Designing a helical minibinder against precorrin-3B C17-methyltransferase

The site considered here, on bacterial precorrin-3B C17-methyltransferase, poses a problem of mixed chemistry. It consists mostly of loops, where histidines, serines, arginines and exposed backbone groups lie beside methionines and a leucine. A binder has to cover the nonpolar side chains while giving the polar groups something in exchange for the water they lose.

The target sequence is: MSKGEIYIISTGTGNVQQLTGNACELLGKADLIVGYTKYIKDIESLIKDKEVYSTGMTHEVDRCKYAVGQALTSKKVALISNGDANVYGMAGLVLEIIEANNLWDKLEVIIEPGITSILTAAAKAGAPIMHDFAVISLSNLLTPMELIEKRLQNALSADFVLGLYNPLSHSRKEPYFKFLEILQQHRNGDTPVVIAQNLGRDNEAIHIKTVKDLLELKDDMTMINMSTILIIGSSATRLANSGKKVITRRGYQQNYDYQLQ

The starting binder, of 84 residues, is: SRYLQEMIDFLEELVAKSKNASDRATMRRIIAVIRDANDNGETLSQEELYALHDTFEENVDASEADIDDFKDLILDYLKDQAAQ

This is the structural model for those sequences.
């Protein structure tokens, strides 16, 4: 008689080469793979011999309940979470279900980290998060607008590099317009901005722009939508390589000689 | 309901941009269901709306952003209905 097992596996952008070695090992051990249909497709090469339960986007609570229920039958269940399971992912919901039903003694839970989108965006643009940074979601579905505004104000006024998830949708334009208002108050127009679209997809695009450019775009949803990650530079952020790279200085230049001679 | 109208407006925008006749037909069927409820002052349940979202996601070649957008519009409506 063994405990059921649930593996909450982060898949990053869906590139199977970016999964951790431990994530691949846990997928190999699993009896059942549970996930959003599109994310299951991303890893299909790793799970071709596995039983799969997949659902559409609106079924995430039911999907998590199904995964927990199956693990309770002494199965090894892998639940797929895009990006990183802790960063706007599935880990929290699964653990809340386990807690609410007093299941800690009946299940072994493993949470495997992955490459959340801001890390991929940063790597493709250079080193824009090389100093203190904050991550905020602009979705006000579950978070009050007042709290989002407070967090934006404090992060920008404190000169953090700022990563934004879920920046703009048809139903959520107010948070984005408020963000632009606050941004204009706290950043010079020349401040670098990374616009990362559709990371890990065939139509992936990285745009290195400025705050001025971002303000001029307004709500242009061909450039900025729910599949977009924004990185807003700090006062220490510079363009390099003729505008092809973004670097946020950590401070080494103050005390170290960079000459290779 | 302004929320149901927002769903209609979102899907109509996608219809106008779509180059795929099958996708347009699917979206128009979804719009018709939502419009009928809206015109008659009727509500749509969570189950009905999730089924419409499933139909959209399964049959329309839509971006992840558009799939997420339609979900958010549905959830805004359902949140408003729960508050009444």
């Amino acid at each position: 008689m063994s405990k059921g097992e649930i593996y909450i596996i982060s898949t990053g952008t869906g590139n199977v080469q970016q999964l951790t070695g431990n994530a691949c090992e846990l997928l190999g051990k699993a009896d059942l793979i549970v996930g959003y249909t599109k994310y299951i497709k991303d890893i299909e090469s790793l799970i071709k011999d596995k039983e799969v339960y997949s659902t559409g986007m609106t079924h995430e609570v039911d999907r998590c309940k199904y995964a927990v229920g199956q693990a309770l039958t002494s199965k090894k269940v892998a639940l797929i979470s895009n990006g990183d399971a802790n960063v706007y992912g599935m880990a929290g919901l699964v653990l809340e279900i386990i807690e609410a039903n007093n299941l800690w003694d009946k299940l072994e839970v493993i949470i495997e980290p992955g490459i959340t989108s801001i890390l991929t965006a940063a790597a493709k643009a250079g080193a824009p998060i090389m100093h203190d940074f904050a991550v905020i979601s602009l979705s006000n579905l579950l978070t009050p607008m007042e709290l989002i505004e407070k967090r934006l104000q404090n992060a920008l006024s404190a000169d953090f590099v700022l990563g934004l998830y879920n920046p703009l949708s048809h139903s959520r334009k107010e948070p984005y317009f408020k963000f632009l208002e606050i941004l204009q108050q706290h950043r010079n127009g020349d401040t670098p901005v990374v616009i990362a679209q559709n990371l890990g997809r065939d139509n992936e695009a990285i745009h290195i722009k400025t705050v001025k450019d971002l303000l001029e775009l307004k709500d242009d949803m061909t450039m900025i939508n729910m599949s977009t990650i924004l990185i807003i530079g700090s006062s220490a952020t510079r363009l390099a390589n003729s505008g092809k790279k973004v670097i946020t200085r950590r401070g080494y230049q103050q005390n170290y000689d960079y000459q290779l001679q | 309901s302004r929320y149901l109208q927002e769903m209609i407006d979102f899907l109509e925008e996608l219809v106008a941009k779509s180059k795929n006749a099958s996708d347009r037909a699917t979206m128009r069927r979804i719009i018709a269901v939502i419009r009928d409820a809206n015109d008659n002052g009727e509500t749509l349940s969570q189950e009905e709306l999730y089924a419409l979202h499933d139909t959209f996601e399964e049959n329309v070649d839509a971006s992840e952003a558009d799939i997420d957008d339609f979900k958010d519009l549905i959830l805004d409506y359902l949140k408003d209905q729960a508050a009444q």

All structures and effects on binding below are computed estimates, presumably reasonable, and none has been measured. The starting binder meets the target mainly through helices 3 and 4, with a small contribution from helix 1. Each variant is made from the best design so far, called the template, and is compared with it.

The first variant is E57M, in helix 3, and the predicted outcome is a large loss of affinity. The binder's glutamate lies against target Y36 and G56, and forms hydrogen bonds with Y36 and the backbone of target M57. With methionine in its place, the binder cannot be positioned reliably. The likely reason is that a thioether, despite its similar reach, is a much poorer hydrogen bond acceptor than a carboxylate. The template keeps E57.

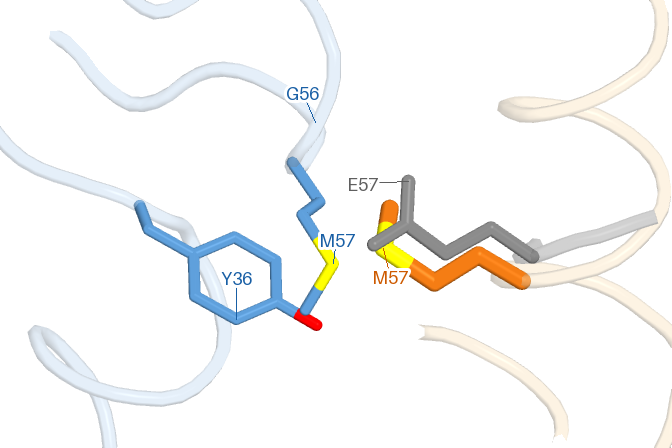
The E57M replacement, with the old side chain in gray, the new one in orange, and target Y36, G56 and M57 in blue. Here and below, any dashes link polar atoms that lie close in one sampled model; the text counts only contacts that most of the models share.

With D69H in helix 4, the binder is expected to hold the target far more loosely. The aspartate rests against target S169 and H170, hydrogen bonding to both the backbone and the side chain of H170. The variant yields no dependable model of the complex. A bulkier, mostly neutral imidazole probably cannot reproduce this compact arrangement, and D69 stays.

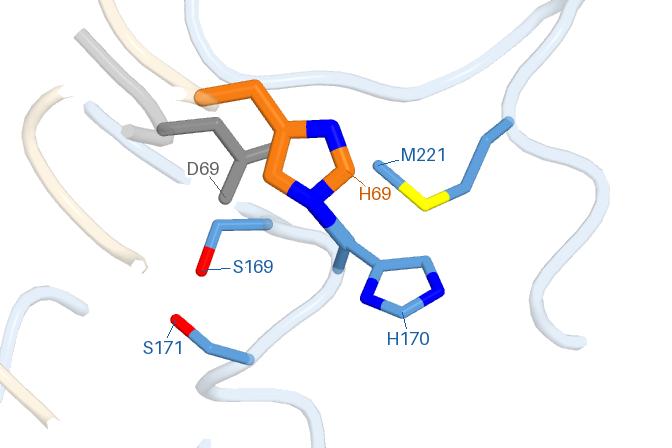
The D69H replacement beside target S169, H170, S171 and M221.

L73P, also in helix 4, is predicted to match the template. Leucine touches target S171, and so does proline. Proline usually strains a helix, so its tolerance here is notable, and it suggests that the long leucine side chain contributes little. A tie does not displace the template.

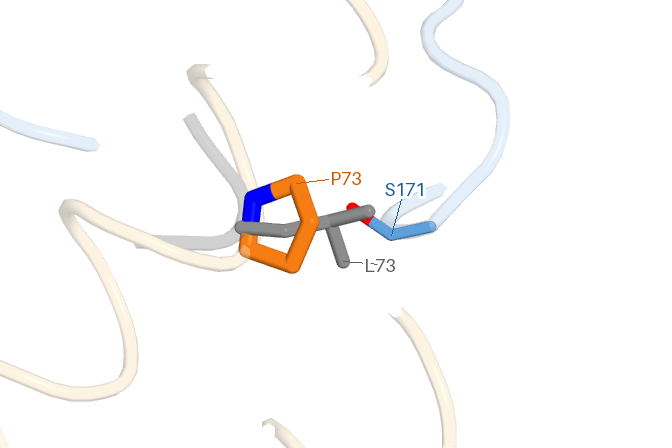
The L73P replacement beside target S171.

For K79E, farther along helix 4, the prediction is essentially no change in affinity. Lysine donates a hydrogen bond to the backbone of target L141, whereas glutamate finds no lasting partner. That bond appears to be worth little in this template, which remains as it is.

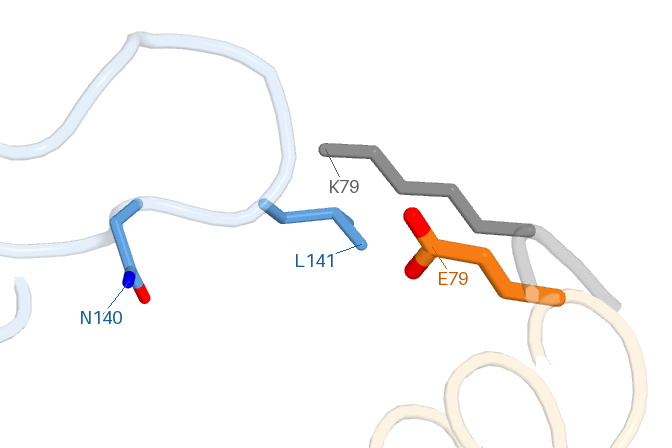
The K79E replacement with target N140 and L141.

Once D54S is made in helix 3, the modelled binding becomes much weaker. The aspartate lies against target H59 and hydrogen bonds to it, but with serine no clear docking arrangement emerges. Serine can form hydrogen bonds too, so the trouble may be that it is too short to reach the histidine. D54 is retained.

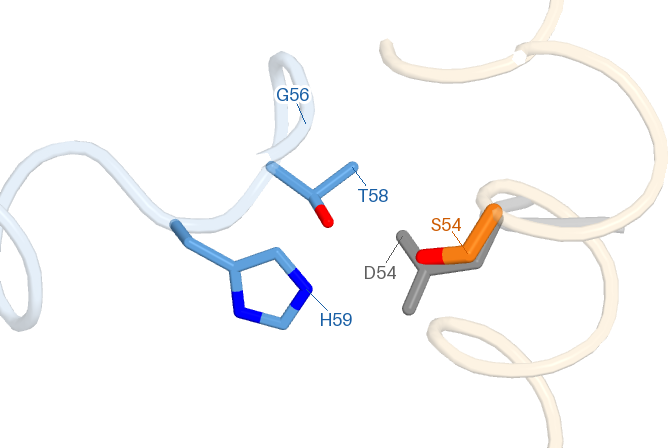
The D54S replacement near target G56, T58 and H59.

D69R is predicted to fall far below the template. The aspartate's fit against target S169 and H170 again gives way to an uncertain placement of the whole binder. Arginine is long, positive and a hydrogen bond donor. Taken with the histidine result, this suggests that the loop calls for a small, negatively charged acceptor, and the aspartate remains.

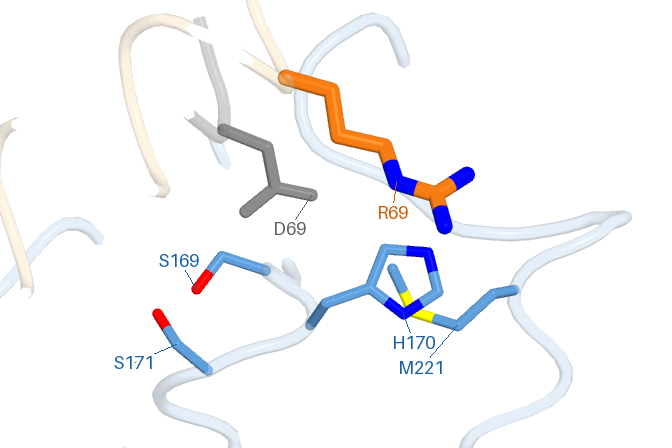
The D69R replacement beside target S169, H170, S171 and M221.

For K71I, in helix 4, the computed outcome is a large loss of affinity. Lysine runs along target M57 and T58 and ends in a salt bridge with target E60. The isoleucine variant has no well-defined bound position and is set aside. It both removes a charge and introduces a branch next to the backbone, and this comparison alone cannot separate the effects.

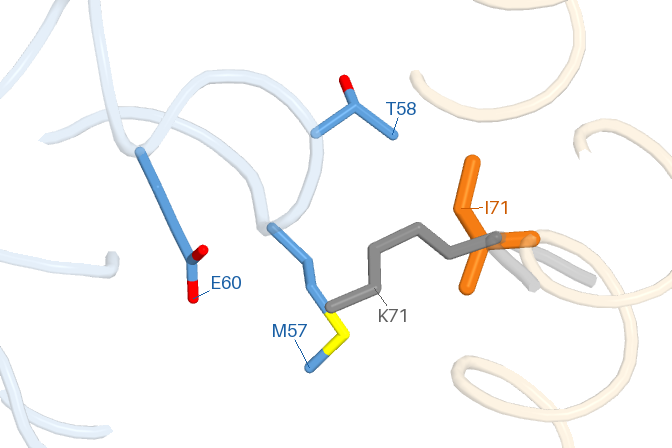
The K71I replacement with target M57, T58 and E60.

With E6I in helix 1, the binder is predicted to bind more tightly. Neither the glutamate nor the isoleucine keeps in steady touch with the target, so the contacts do not explain the gain. An effect on how helix 1 sits within the binder is one possibility. This variant becomes the template.

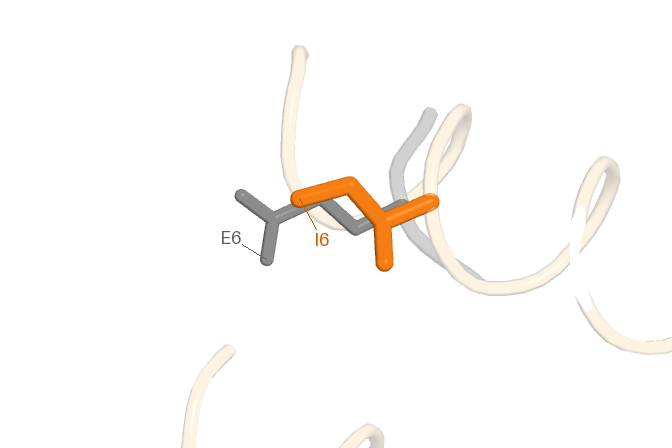
The E6I replacement, with no target residue close enough to be drawn.

K71I, now made alongside I6, is predicted to underperform the template by a wide margin. The binder's placement is again unreliable, and K71 is kept. In this template the lysine lies along target M57 and T58 without the salt bridge to E60, which hints that the penalty comes from the shape of isoleucine more than from a missing ion pair.

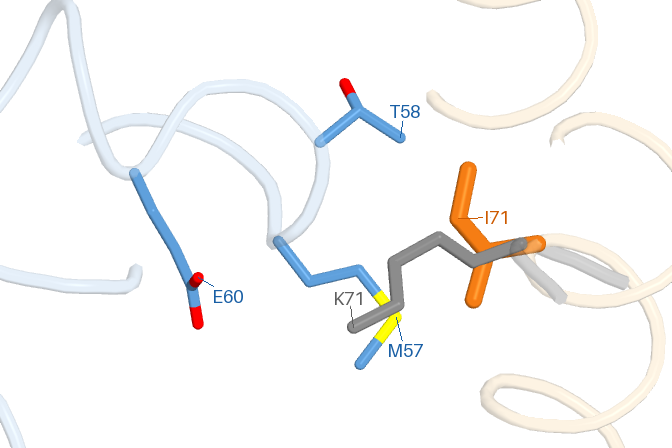
The K71I replacement in the E6I template, with target M57, T58 and E60.

For L73A, the predicted outcome is a large gain of affinity. Where leucine simply touched target S171, the backbone at position 73 now forms a hydrogen bond with it. Helix 1 also joins in, as binder Y3 meets target S171 and binder I6 meets target H170 and S171, although binder A65 loses its contact with target N225.

A reasonable inference is that the smaller side chain lets this target loop settle closer to both helices. Proline is also compact, but its ring constrains the backbone and removes the amide hydrogen, which may be why it brought no such benefit in the starting design. The template now carries E6I+L73A.

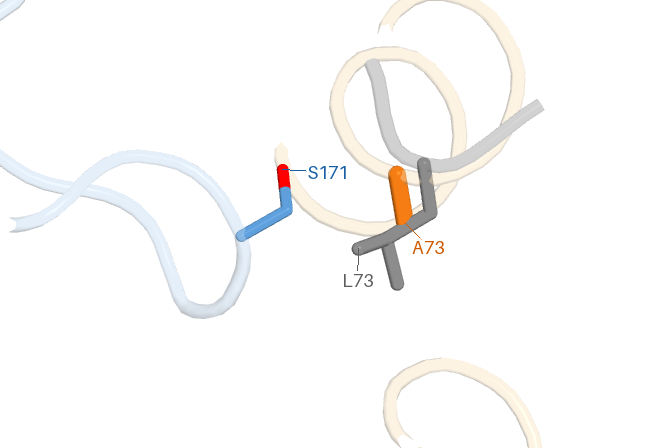
The L73A replacement beside target S171.

Once K79G is introduced, the binder is expected to bind more loosely. In this template, lysine rests on target L141 and hydrogen bonds to the backbones of target N140 and L141, while glycine does none of this. Target S171 gains a hydrogen bond from binder D72 but loses its contacts with binder Y3 and A73. The contrast with the neutral K79E result may arise because the lysine is now more engaged, or because glycine supports a helix less well than glutamate does. K79 stays.

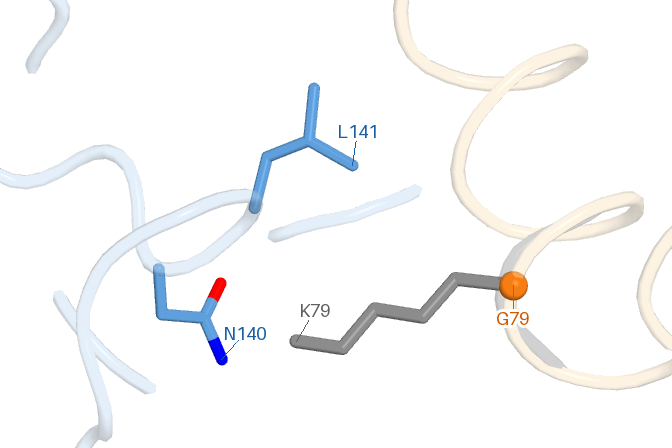
The K79G replacement with target N140 and L141.

A65L, near the start of helix 4, is predicted to do far worse than the template. Alanine's backbone hydrogen bonds to target S227, and leucine trades this for side-chain contact with target N225 and M226. Losses follow along the helix: binder D68 leaves target M226, binder D69 leaves target S169, and binder K79 loses its bond to the backbone of target L141. The added bulk seems to wedge helix 4 out of position, and the template keeps alanine.

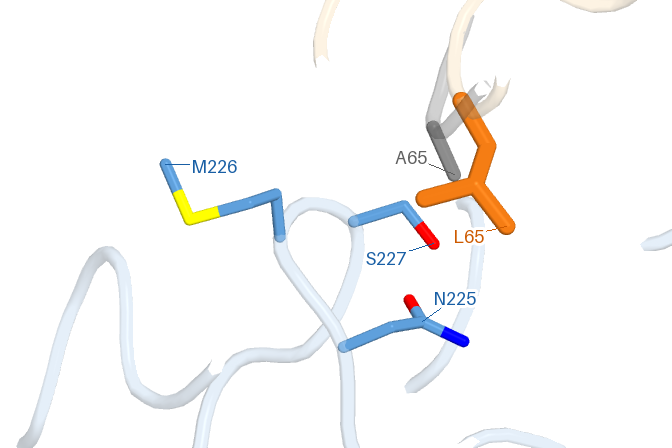
The A65L replacement near target N225, M226 and S227.

For D76F, in helix 4, the computed outcome is a gain of affinity. Aspartate touches and hydrogen bonds to target S171 and forms a salt bridge with target R172. Phenylalanine gives up these polar bonds and spreads across target N140, L141, S171 and R172. Elsewhere, binder D72 gains contact with target M226, and binder E57 loses contact with target G56.

Exposed salt bridges often contribute little because water competes for both partners, so a ring that covers the leucine and its neighbours plausibly offers more. The template becomes E6I+L73A+D76F.

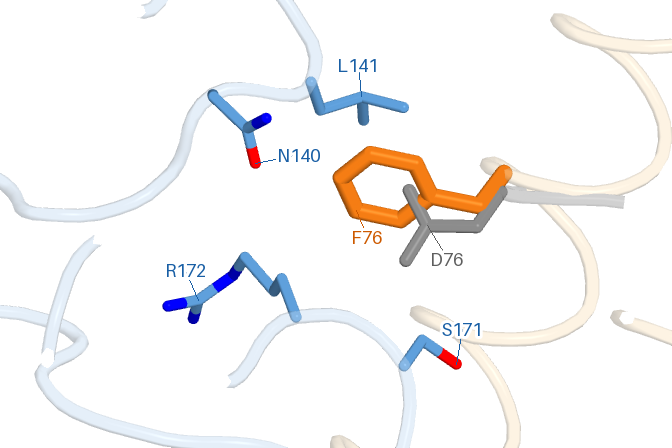
The D76F replacement among target N140, L141, S171 and R172.

With D54N, the binder is predicted to bind about as before. Asparagine preserves the hydrogen bond to target H59, though not the close packing. Binder E57 regains target G56, while binder D72 no longer lies against target S169. Set beside D54S, this suggests that reach and hydrogen bonding matter more at position 54 than charge does. The template is unchanged.

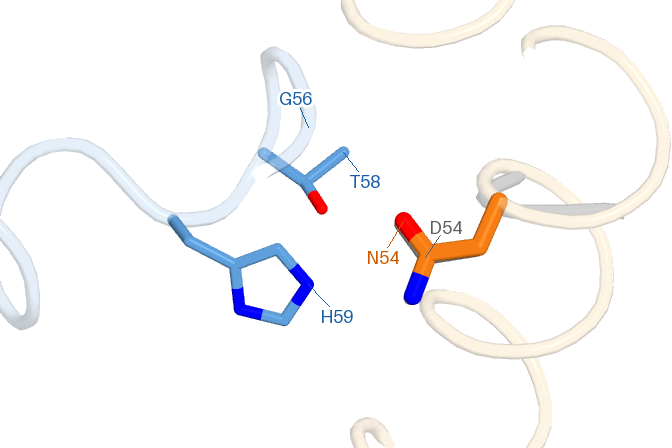
The D54N replacement near target G56, T58 and H59.

F10Y, in helix 1, is predicted to stand level with the template. Either aromatic ring leans on target H170, and the added hydroxyl picks up no new partner on the target. F10 is retained.

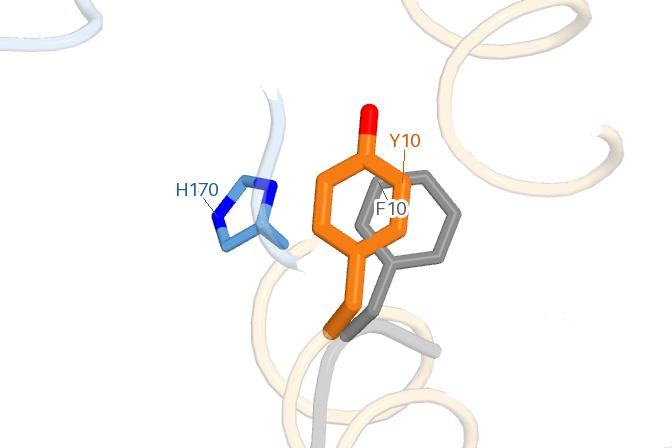
The F10Y replacement beside target H170.

For K71G, the prediction is no appreciable change in affinity. Lysine's packing along target M57 and T58 and its salt bridge with target E60 disappear, leaving glycine only grazing M57. Binder H53 gains contact with target M57, while binder I67 loses target K38 and M57, and binder I6 loses target S171.

Since the side chain can be removed at so little predicted cost, the salt bridge appears dispensable. The isoleucine penalty more likely reflects a branched side chain fitting poorly, although those variants were made on earlier templates. Glycine is not carried forward.

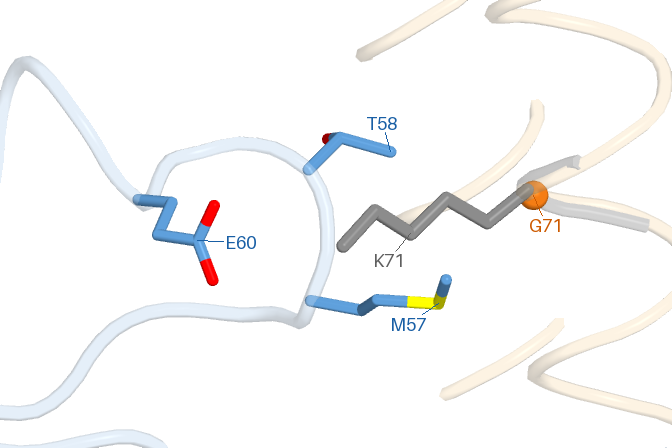
The K71G replacement with target M57, T58 and E60.

The best design overall is E6I+L73A+D76F. It is predicted to bind far better than the starting binder, and its interface is modelled with confidence.

Its sequence is: SRYLQIMIDFLEELVAKSKNASDRATMRRIIAVIRDANDNGETLSQEELYALHDTFEENVDASEADIDDFKDAILFYLKDQAAQ

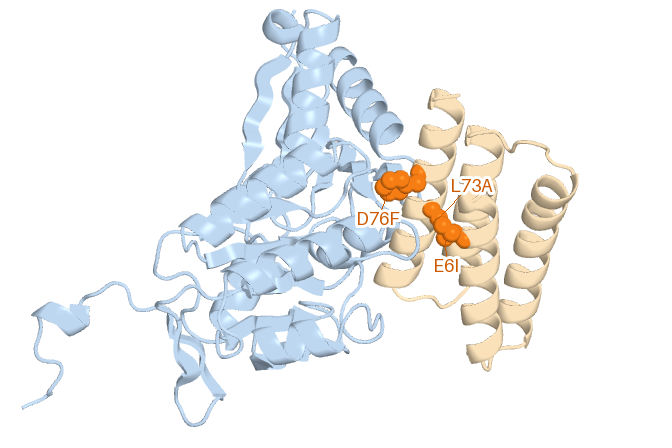
The whole final complex, with the target in pale blue, the binder in pale orange, and the side chains changed by E6I+L73A+D76F as orange spheres.

For this target, the predictions favor a binder anchored by polar side chains of the proper reach. These are glutamate at 57 for target Y36 and the M57 backbone, aspartate at 69 for target H170, and aspartate or asparagine at 54 for target H59. Where the backbone of helix 4 approaches the target loops, they favor alanine, at 65 beside target S227 and at 73 beside target S171. Nonpolar bulk is favored at 76, where phenylalanine spans target L141 and R172, and in helix 1, where isoleucine at 6 and either phenylalanine or tyrosine at 10 lie against target H170. Lysine serves at 71 and 79, though its charge does not appear essential at either.

The predictions argue against methionine at 57, histidine or arginine at 69, serine at 54, isoleucine at 71 and glycine at 79. They also disfavor leucine at 65 or 73, where leaving room for a backbone hydrogen bond seems to be worth more than adding side-chain contact.